The surface this nanobody covered was mostly helical: a patch of leucine, isoleucine, valine and alanine side chains, bordered by glutamates and short loops. It belonged to a putative PIN family toxin from a toxin-antitoxin system of the Terrabacteria group. All structures and binding effects here were computed rather than measured, so they may be mistaken.

Target sequence: MKKSRLRSLPPARKCTMRPDSPGKLVVIDTNILVSALWSPNGIPAKILGYLGEIGRLIPCYDRRIMAEYVSVLNRPKFHFDLDEVTVILEEIRKKGWLIIEPGNIDRIPGFKRTQFPDPDDIKFVEVAYATGAPLVTGNLKHFPGVSFAKTAKDFLSGIEA

Starting nanobody (VHH): EVQLVESGGGLVQPGGSLRLSCAASRFTLLFYWMYWVRQAPGKGLEWVSEISAFSGTTKYPDSVKGRFTISRDNAKNTLYLQMNSLRPEDTAVYYCAAAHSSSPGSETLDFDYRGQGTLVTVSS

Backbone model:
């Protein structure tokens, strides 16, 4: 029996809707958000400036990635302004493409789970592969063999060309 | 398209106060270096306040330091300029402006977006 759980949107419909501007997709490694908050005049912060514009960037994420964003950005050791963290996370949620089931890296040709120094980084690769988005990171060494992973500098150059 | 709309300008006596507002649409102020700049009749643009992206660090030129205060309200996506102890030389059209990064150390006023302005007249 269906039910009156309509207050939660059907995830599959929201997750399967491809944005009209596919060249603007991006998966954002958490360290990019941290760096932007730490260094407002740096390249990561400039990338988030483009996220702040309607239709310019579409962050791709899943529930695991959002949970990591929330956990890391709210760590007391960073002393980030919680209102600013909230704005960033809401921008990602409202402008982003939420992927419900991005797939398993073990089923992606050419990738092995053991190639990743930090298994927690695998989810970013899974979402980037599922969406066709580049993955922007402050630490390429954590993504060996991932051809669609980019430094913040290389990613910014591409969106400004 | 990105829009910045200033309001709150008007006629005020010397020593008075005004609060300018800048409502932003289609972009999020927090992610930008935001500015108030002004242009007196026949003059070039002069910056009068800066608030950094994110952390909200502010800067002012000596001509307005202590009298002007820039701030933003992230929930309303609105930038403010509180102007106190106004002087006749503060008479100008005031613009809010946005940039992706801080201006260089020189007087480069190269903004990505600028509003249409609001007139402030300070006279007896």

Numbering runs sequentially along each chain, without an antibody scheme. In the starting model, the binder's Phe31 in CDR1 and Phe54 in CDR2 lay on the nonpolar patch, while its Trp33 rested against the target's Pro40 and Asn41. CDR3 made contact through His100, Ser102 and Tyr113, and framework Arg72 formed a salt bridge with target Glu84.

As a result of F54I, the first mutation, predicted affinity decreased. The binder's Phe54 had nestled among target Ala36, Leu37, Ala45, Leu48 and Ile88, whereas the isoleucine variant could not be placed reliably. Isoleucine is also hydrophobic, but its shorter, branched shape probably could not replace a flat ring. The starting design was kept.

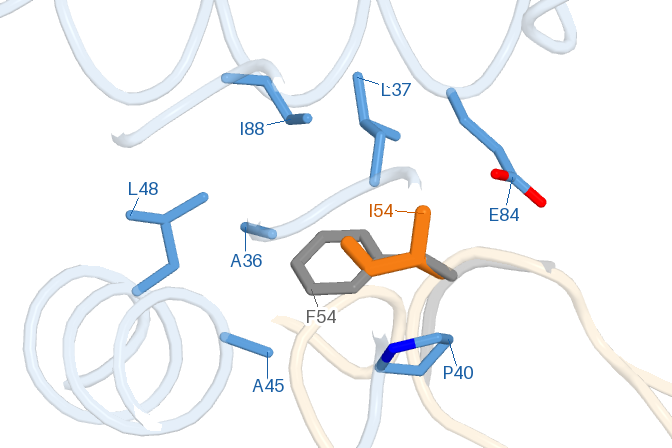
F54I laid onto the earlier pose, with the old side chain gray, the new one orange, and target residues including Leu37, Leu48 and Ile88 blue. Each close-up shows one of several predicted models, with close polar atoms joined by dashes; a bond that most other predictions lack is treated as absent in the text.

Carrying S55R+S101G+D110N, the binder was predicted to bind better than the starting design. In CDR2, Ser55 had only grazed target Pro40 and Glu84. Arg55 lay against Pro40, hydrogen-bonded to the backbone of target Trp38, and used its own backbone to bond with Glu84. In CDR3, position 101 traded a faint contact with target Asn41 for one with Lys46, and position 110 made no lasting contact in either form. Elsewhere, binder Val2 gained packing against target Glu53 as Tyr32 lost it, and Ser102 lost its bond to target Asn41. Arginine's longer reach was a plausible source of the gain, but no mutation was tested alone. All three were carried forward.

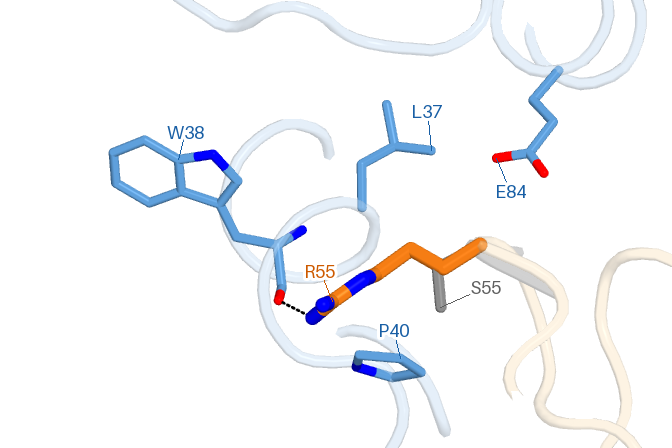
S55R beside target Leu37, Trp38, Pro40 and Glu84.

The F54R variant engaged the target less strongly in the model than the best design so far did. Arg54 hydrogen-bonded to the backbones of target Ala36 and Leu37 and touched Leu37, Pro40 and Glu84, but gave up the ring's contacts with Ala45, Leu48 and Ile88. Binder Phe31 and Tyr32 picked up some packing, while Arg55 came off target Pro40. The new polar bonds apparently did not make up for leaving the nonpolar patch, and Phe54 stayed.

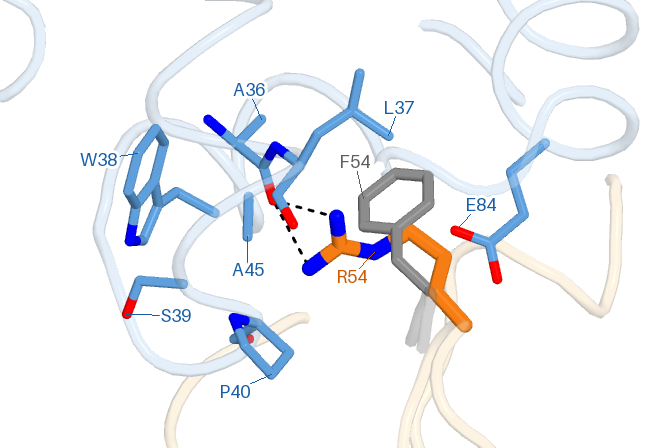
F54R with target Ala36, Leu37, Pro40, Ala45 and Glu84.

When the binder took on F54W, its predicted engagement was severely impaired. In place of phenylalanine's seat between the target helices, there was no dependable bound arrangement. The larger indole may have been too bulky for the site, and the mutation was dropped.

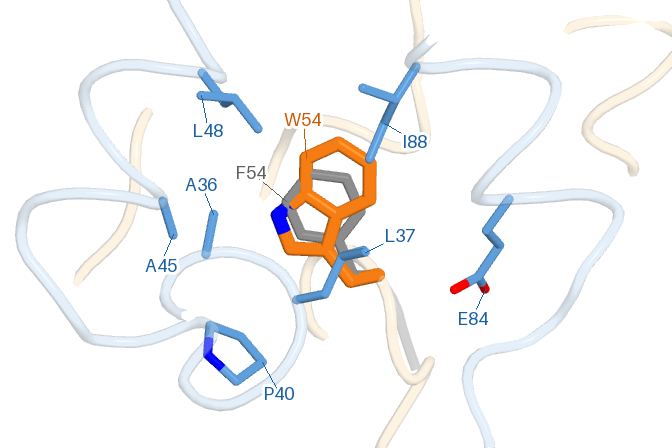
F54W among target Ala36, Leu37, Ala45, Leu48 and Ile88.

Taken on its own, Y32L appeared to favor binding in the prediction. In CDR1, Tyr32 had hydrogen-bonded to target Glu53 and the backbone of Gly49, while Leu32 simply rested on Gly49. Glycine leaves a helix surface open to close approach, which may have suited a compact nonpolar side chain. Hydrogen bonds can also be worth little when both partners must shed water to form them, though the contacts alone did not explain the gain. Leu32 was kept.

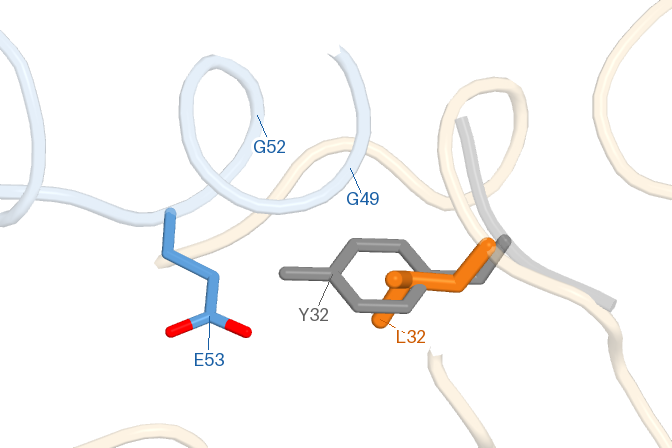
Y32L next to target Gly49, Gly52 and Glu53.

Next came T28N, which was expected to strengthen the complex. Like threonine before it, Asn28 in CDR1 made a backbone-to-backbone hydrogen bond with target Gly52 and another bond to Glu91. The amide may have met the glutamate at a better angle, but the unchanged partners left the reason open. This became the best design so far.

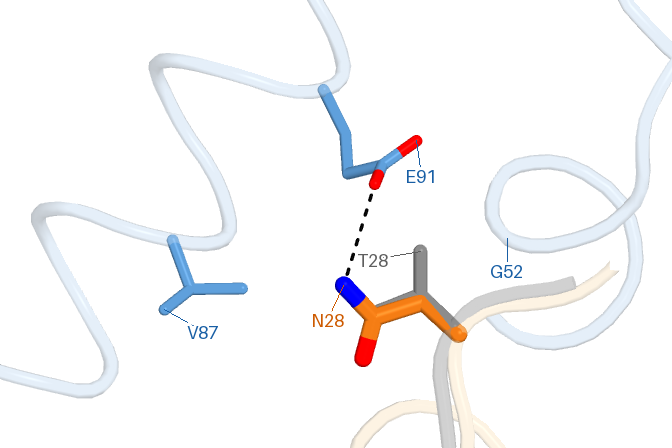
T28N with target Gly52, Val87 and Glu91.

As a result of the reversion L32Y, computed affinity fell sharply. Tyrosine regained its hydrogen bonds to target Glu53 and the Gly49 backbone, replacing leucine's packing on Gly49. Leucine was thus preferred with either threonine or asparagine at binder position 28, suggesting that fit mattered more here than hydrogen bonding. Leu32 remained.

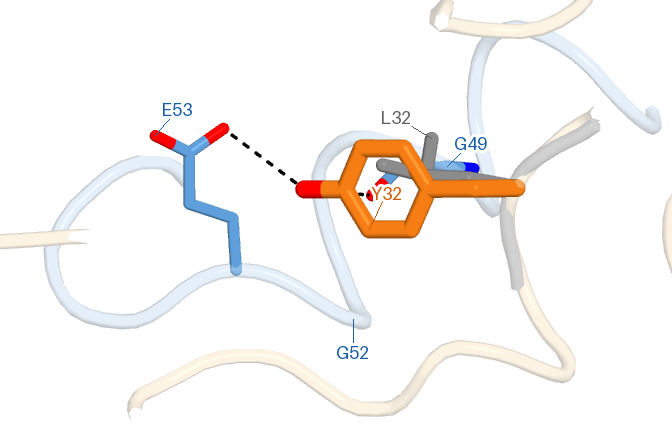
L32Y next to target Gly49, Gly52 and Glu53.

Carrying R26M+H100Y+G101W, the binder was impaired in predicted binding relative to the best design so far. Met26 in CDR1 preserved arginine's backbone bond and packing with target Ile54. In CDR3, His100 had by now been touching target Gly49 and Tyr50 and bonding to Glu53, and Tyr100 did the same while adding Lys46. Trp101 spread across target Asn41, Gly42, Ile43 and Lys46, where glycine had hardly made contact. Binder Ser102 recovered its bond to Asn41, but Phe31 lost its packing with target Leu51, as did Tyr113 with Glu53. The wider footprint may have cost some fit elsewhere, although no single mutation could be blamed. None was retained.

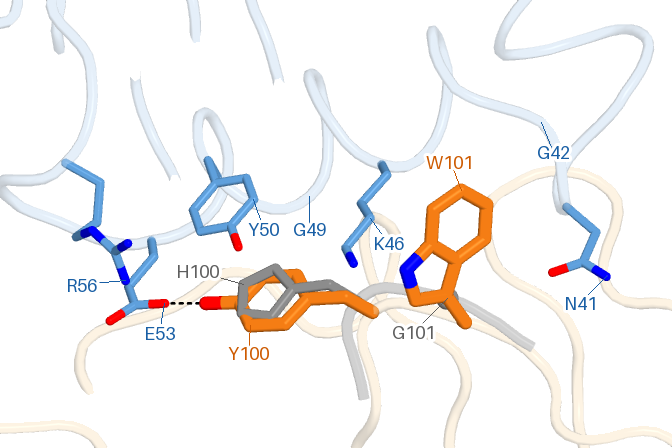
H100Y+G101W near target Asn41, Gly42, Lys46, Gly49, Tyr50 and Glu53.

The W33S+R55F+G101N variant was modelled as engaging the target far less strongly than the best design so far. No trustworthy pose emerged. Beforehand, binder Trp33 had covered target Pro40 and Asn41 and bonded to the Pro40 backbone. Arg55 had settled against target Leu37 and Pro40, now bonding to the Leu37 backbone, and Gly101 had just brushed Lys46. Changing both side chains around Pro40 could have loosened the hold on that loop, but the three effects could not be separated. The set was discarded.

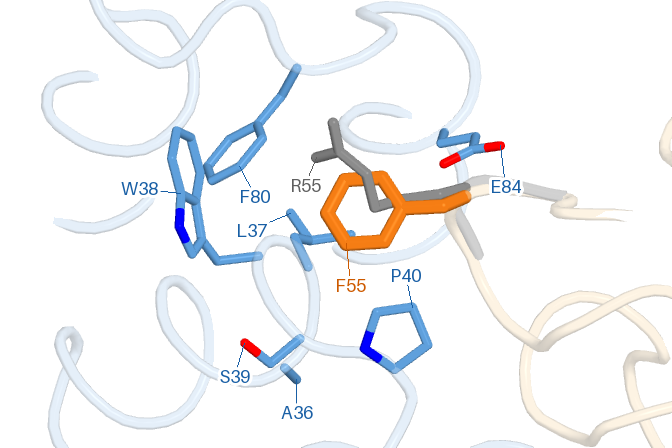
R55F laid onto the earlier pose, near target Leu37, Trp38, Pro40, Phe80 and Glu84.

When the binder took on F31P, its expected engagement was greatly reduced. Phe31 had spanned target Leu48, Leu51, Gly52, Ile88 and Glu91, and the proline variant found no convincing placement. Proline removes the aromatic ring and also constrains the backbone, so it may have both vacated the patch and distorted CDR1. Phe31 was retained.

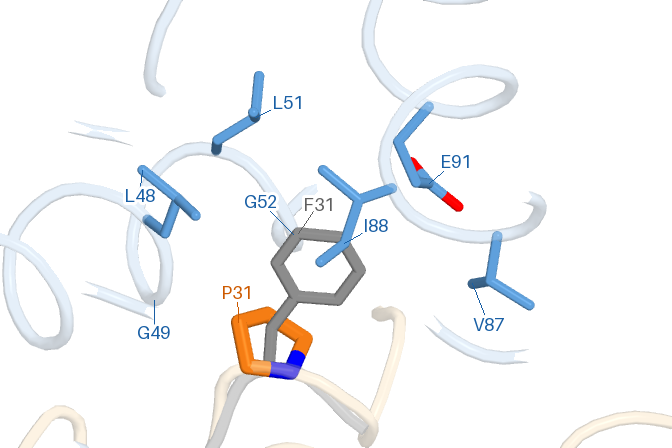
F31P laid onto the earlier pose, facing target Leu48, Leu51, Gly52, Ile88 and Glu91.

Taken on its own, R55Y appeared to disfavor predicted binding strongly. Tyr55 kept the packing and hydrogen bond with target Leu37 but lost Pro40. The binder also shifted, and its Phe54 came away from target Ala36. A rigid ring probably could not follow this edge of the site as a flexible arginine did. That would also fit the earlier design containing R55F, though other mutations were involved there. Arg55 stayed.

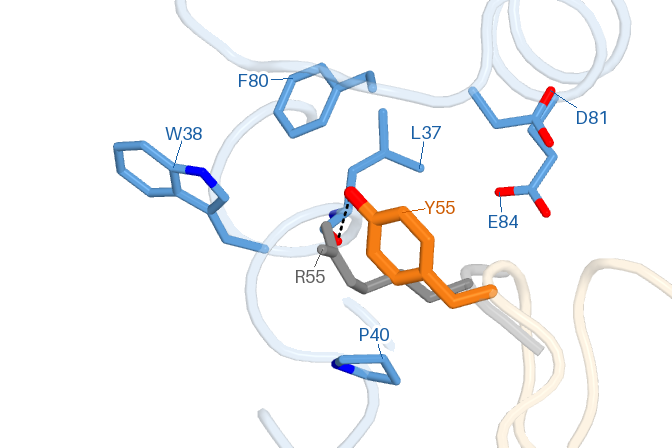
R55Y with target Leu37, Trp38, Pro40, Phe80, Asp81 and Glu84.

The next mutation, F31L, was expected to weaken the complex. Of phenylalanine's partners on the target, leucine reached only Leu48. Binder Phe54 gained a contact with target Pro40, but Arg72 lost its salt bridge to Glu84. Leucine seemed too small to bridge the two helices as the ring had, and it was not adopted.

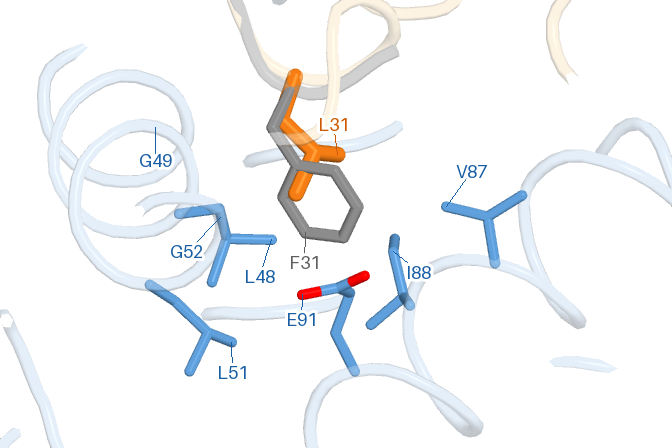
F31L facing target Leu48, Leu51, Gly52, Ile88 and Glu91.

As a result of F31L+W33D+H100N, predicted affinity dropped steeply. The model offered no reliable pose once Phe31 on the nonpolar patch, Trp33 on the target's Pro40 loop and His100 beside target Tyr50 had all been made smaller. Since F31L alone had been less damaging, one or both of the other mutations probably added to the loss. The best design so far was unchanged.

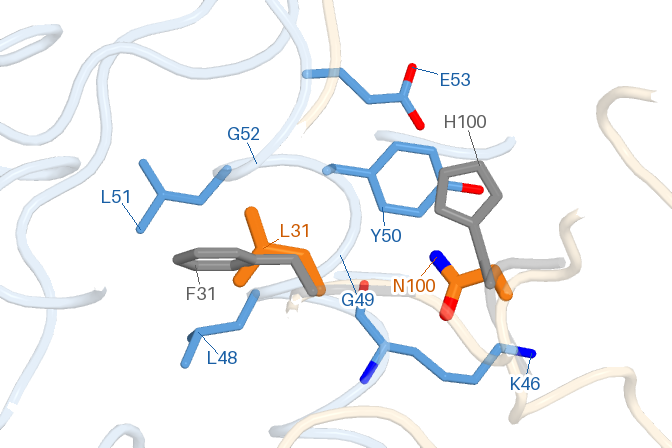
F31L+H100N laid onto the earlier pose, with target Lys46, Leu48, Tyr50, Leu51 and Glu53.

Carrying F54Y, the binder was computed to bind far more weakly than the best design so far. Tyr54 touched the same target residues as phenylalanine had (Ala36, Leu37, Ala45, Leu48 and Ile88), so the contacts did not account for the drop. One likely cost was burying a hydroxyl group without a hydrogen-bond partner. Phe54 was kept again.

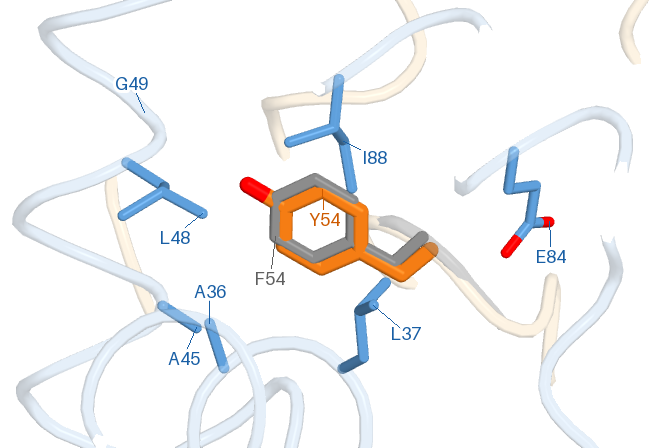
F54Y among target Ala36, Leu37, Ala45, Leu48 and Ile88.

The L30E variant was predicted to engage the target much less strongly than the best design so far did. Leu30 in CDR1 had leaned on target Glu84 and Val87, whereas Glu30 scarcely reached Val87. The binder moved, separating its Phe54 from target Ala36 and its Arg55 from Pro40, and breaking the Arg72 salt bridge. Repulsion between the new carboxylate and target Glu84 was a reasonable explanation, and Leu30 stayed.

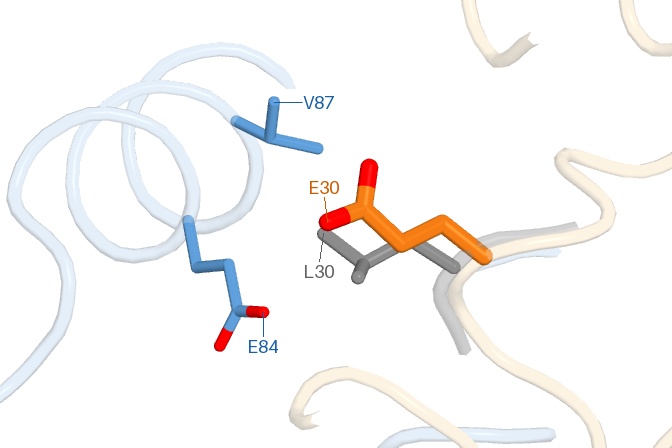
L30E beside target Glu84 and Val87.

The best design overall carried T28N+Y32L+S55R+S101G+D110N. It was predicted to bind far better than the starting nanobody, with moderate confidence in the modelled interface.

Final sequence: EVQLVESGGGLVQPGGSLRLSCAASRFNLLFLWMYWVRQAPGKGLEWVSEISAFRGTTKYPDSVKGRFTISRDNAKNTLYLQMNSLRPEDTAVYYCAAAHGSSPGSETLNFDYRGQGTLVTVSS

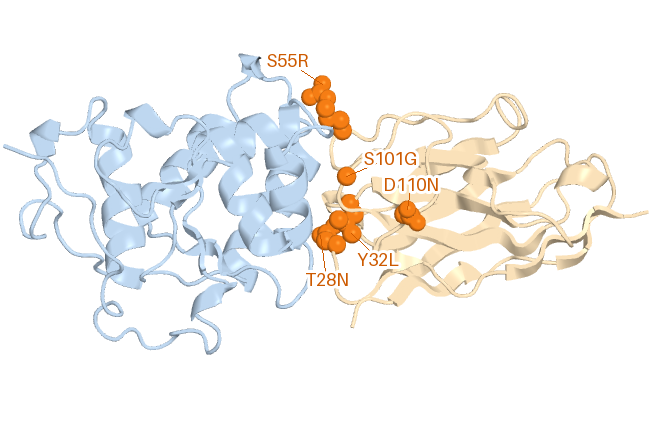
The whole final complex, with the target pale blue, the binder pale orange, and side chains that differ from the start as orange spheres.

Against this target, the predictions favored phenylalanine at binder positions 31 and 54 to cover the nonpolar patch, flanked by leucine at 30 against target Val87 and at 32 against Gly49. At the edges, they favored asparagine at 28 bonding to target Glu91 and a flexible arginine at 55 along Leu37 and Pro40. Binder Trp33, His100, Arg72 and Tyr113 also contributed contacts, but none was mutated alone, and the separate value of Gly101 and Asn110 remained unknown.

The predictions disfavored a branched, larger, hydroxylated or charged replacement at 54, leucine or proline at 31, tyrosine at 32 or 55, and a negative charge at 30 beside target Glu84. Overall, they tended to reward a close nonpolar fit over extra hydrogen bonds or a wider footprint.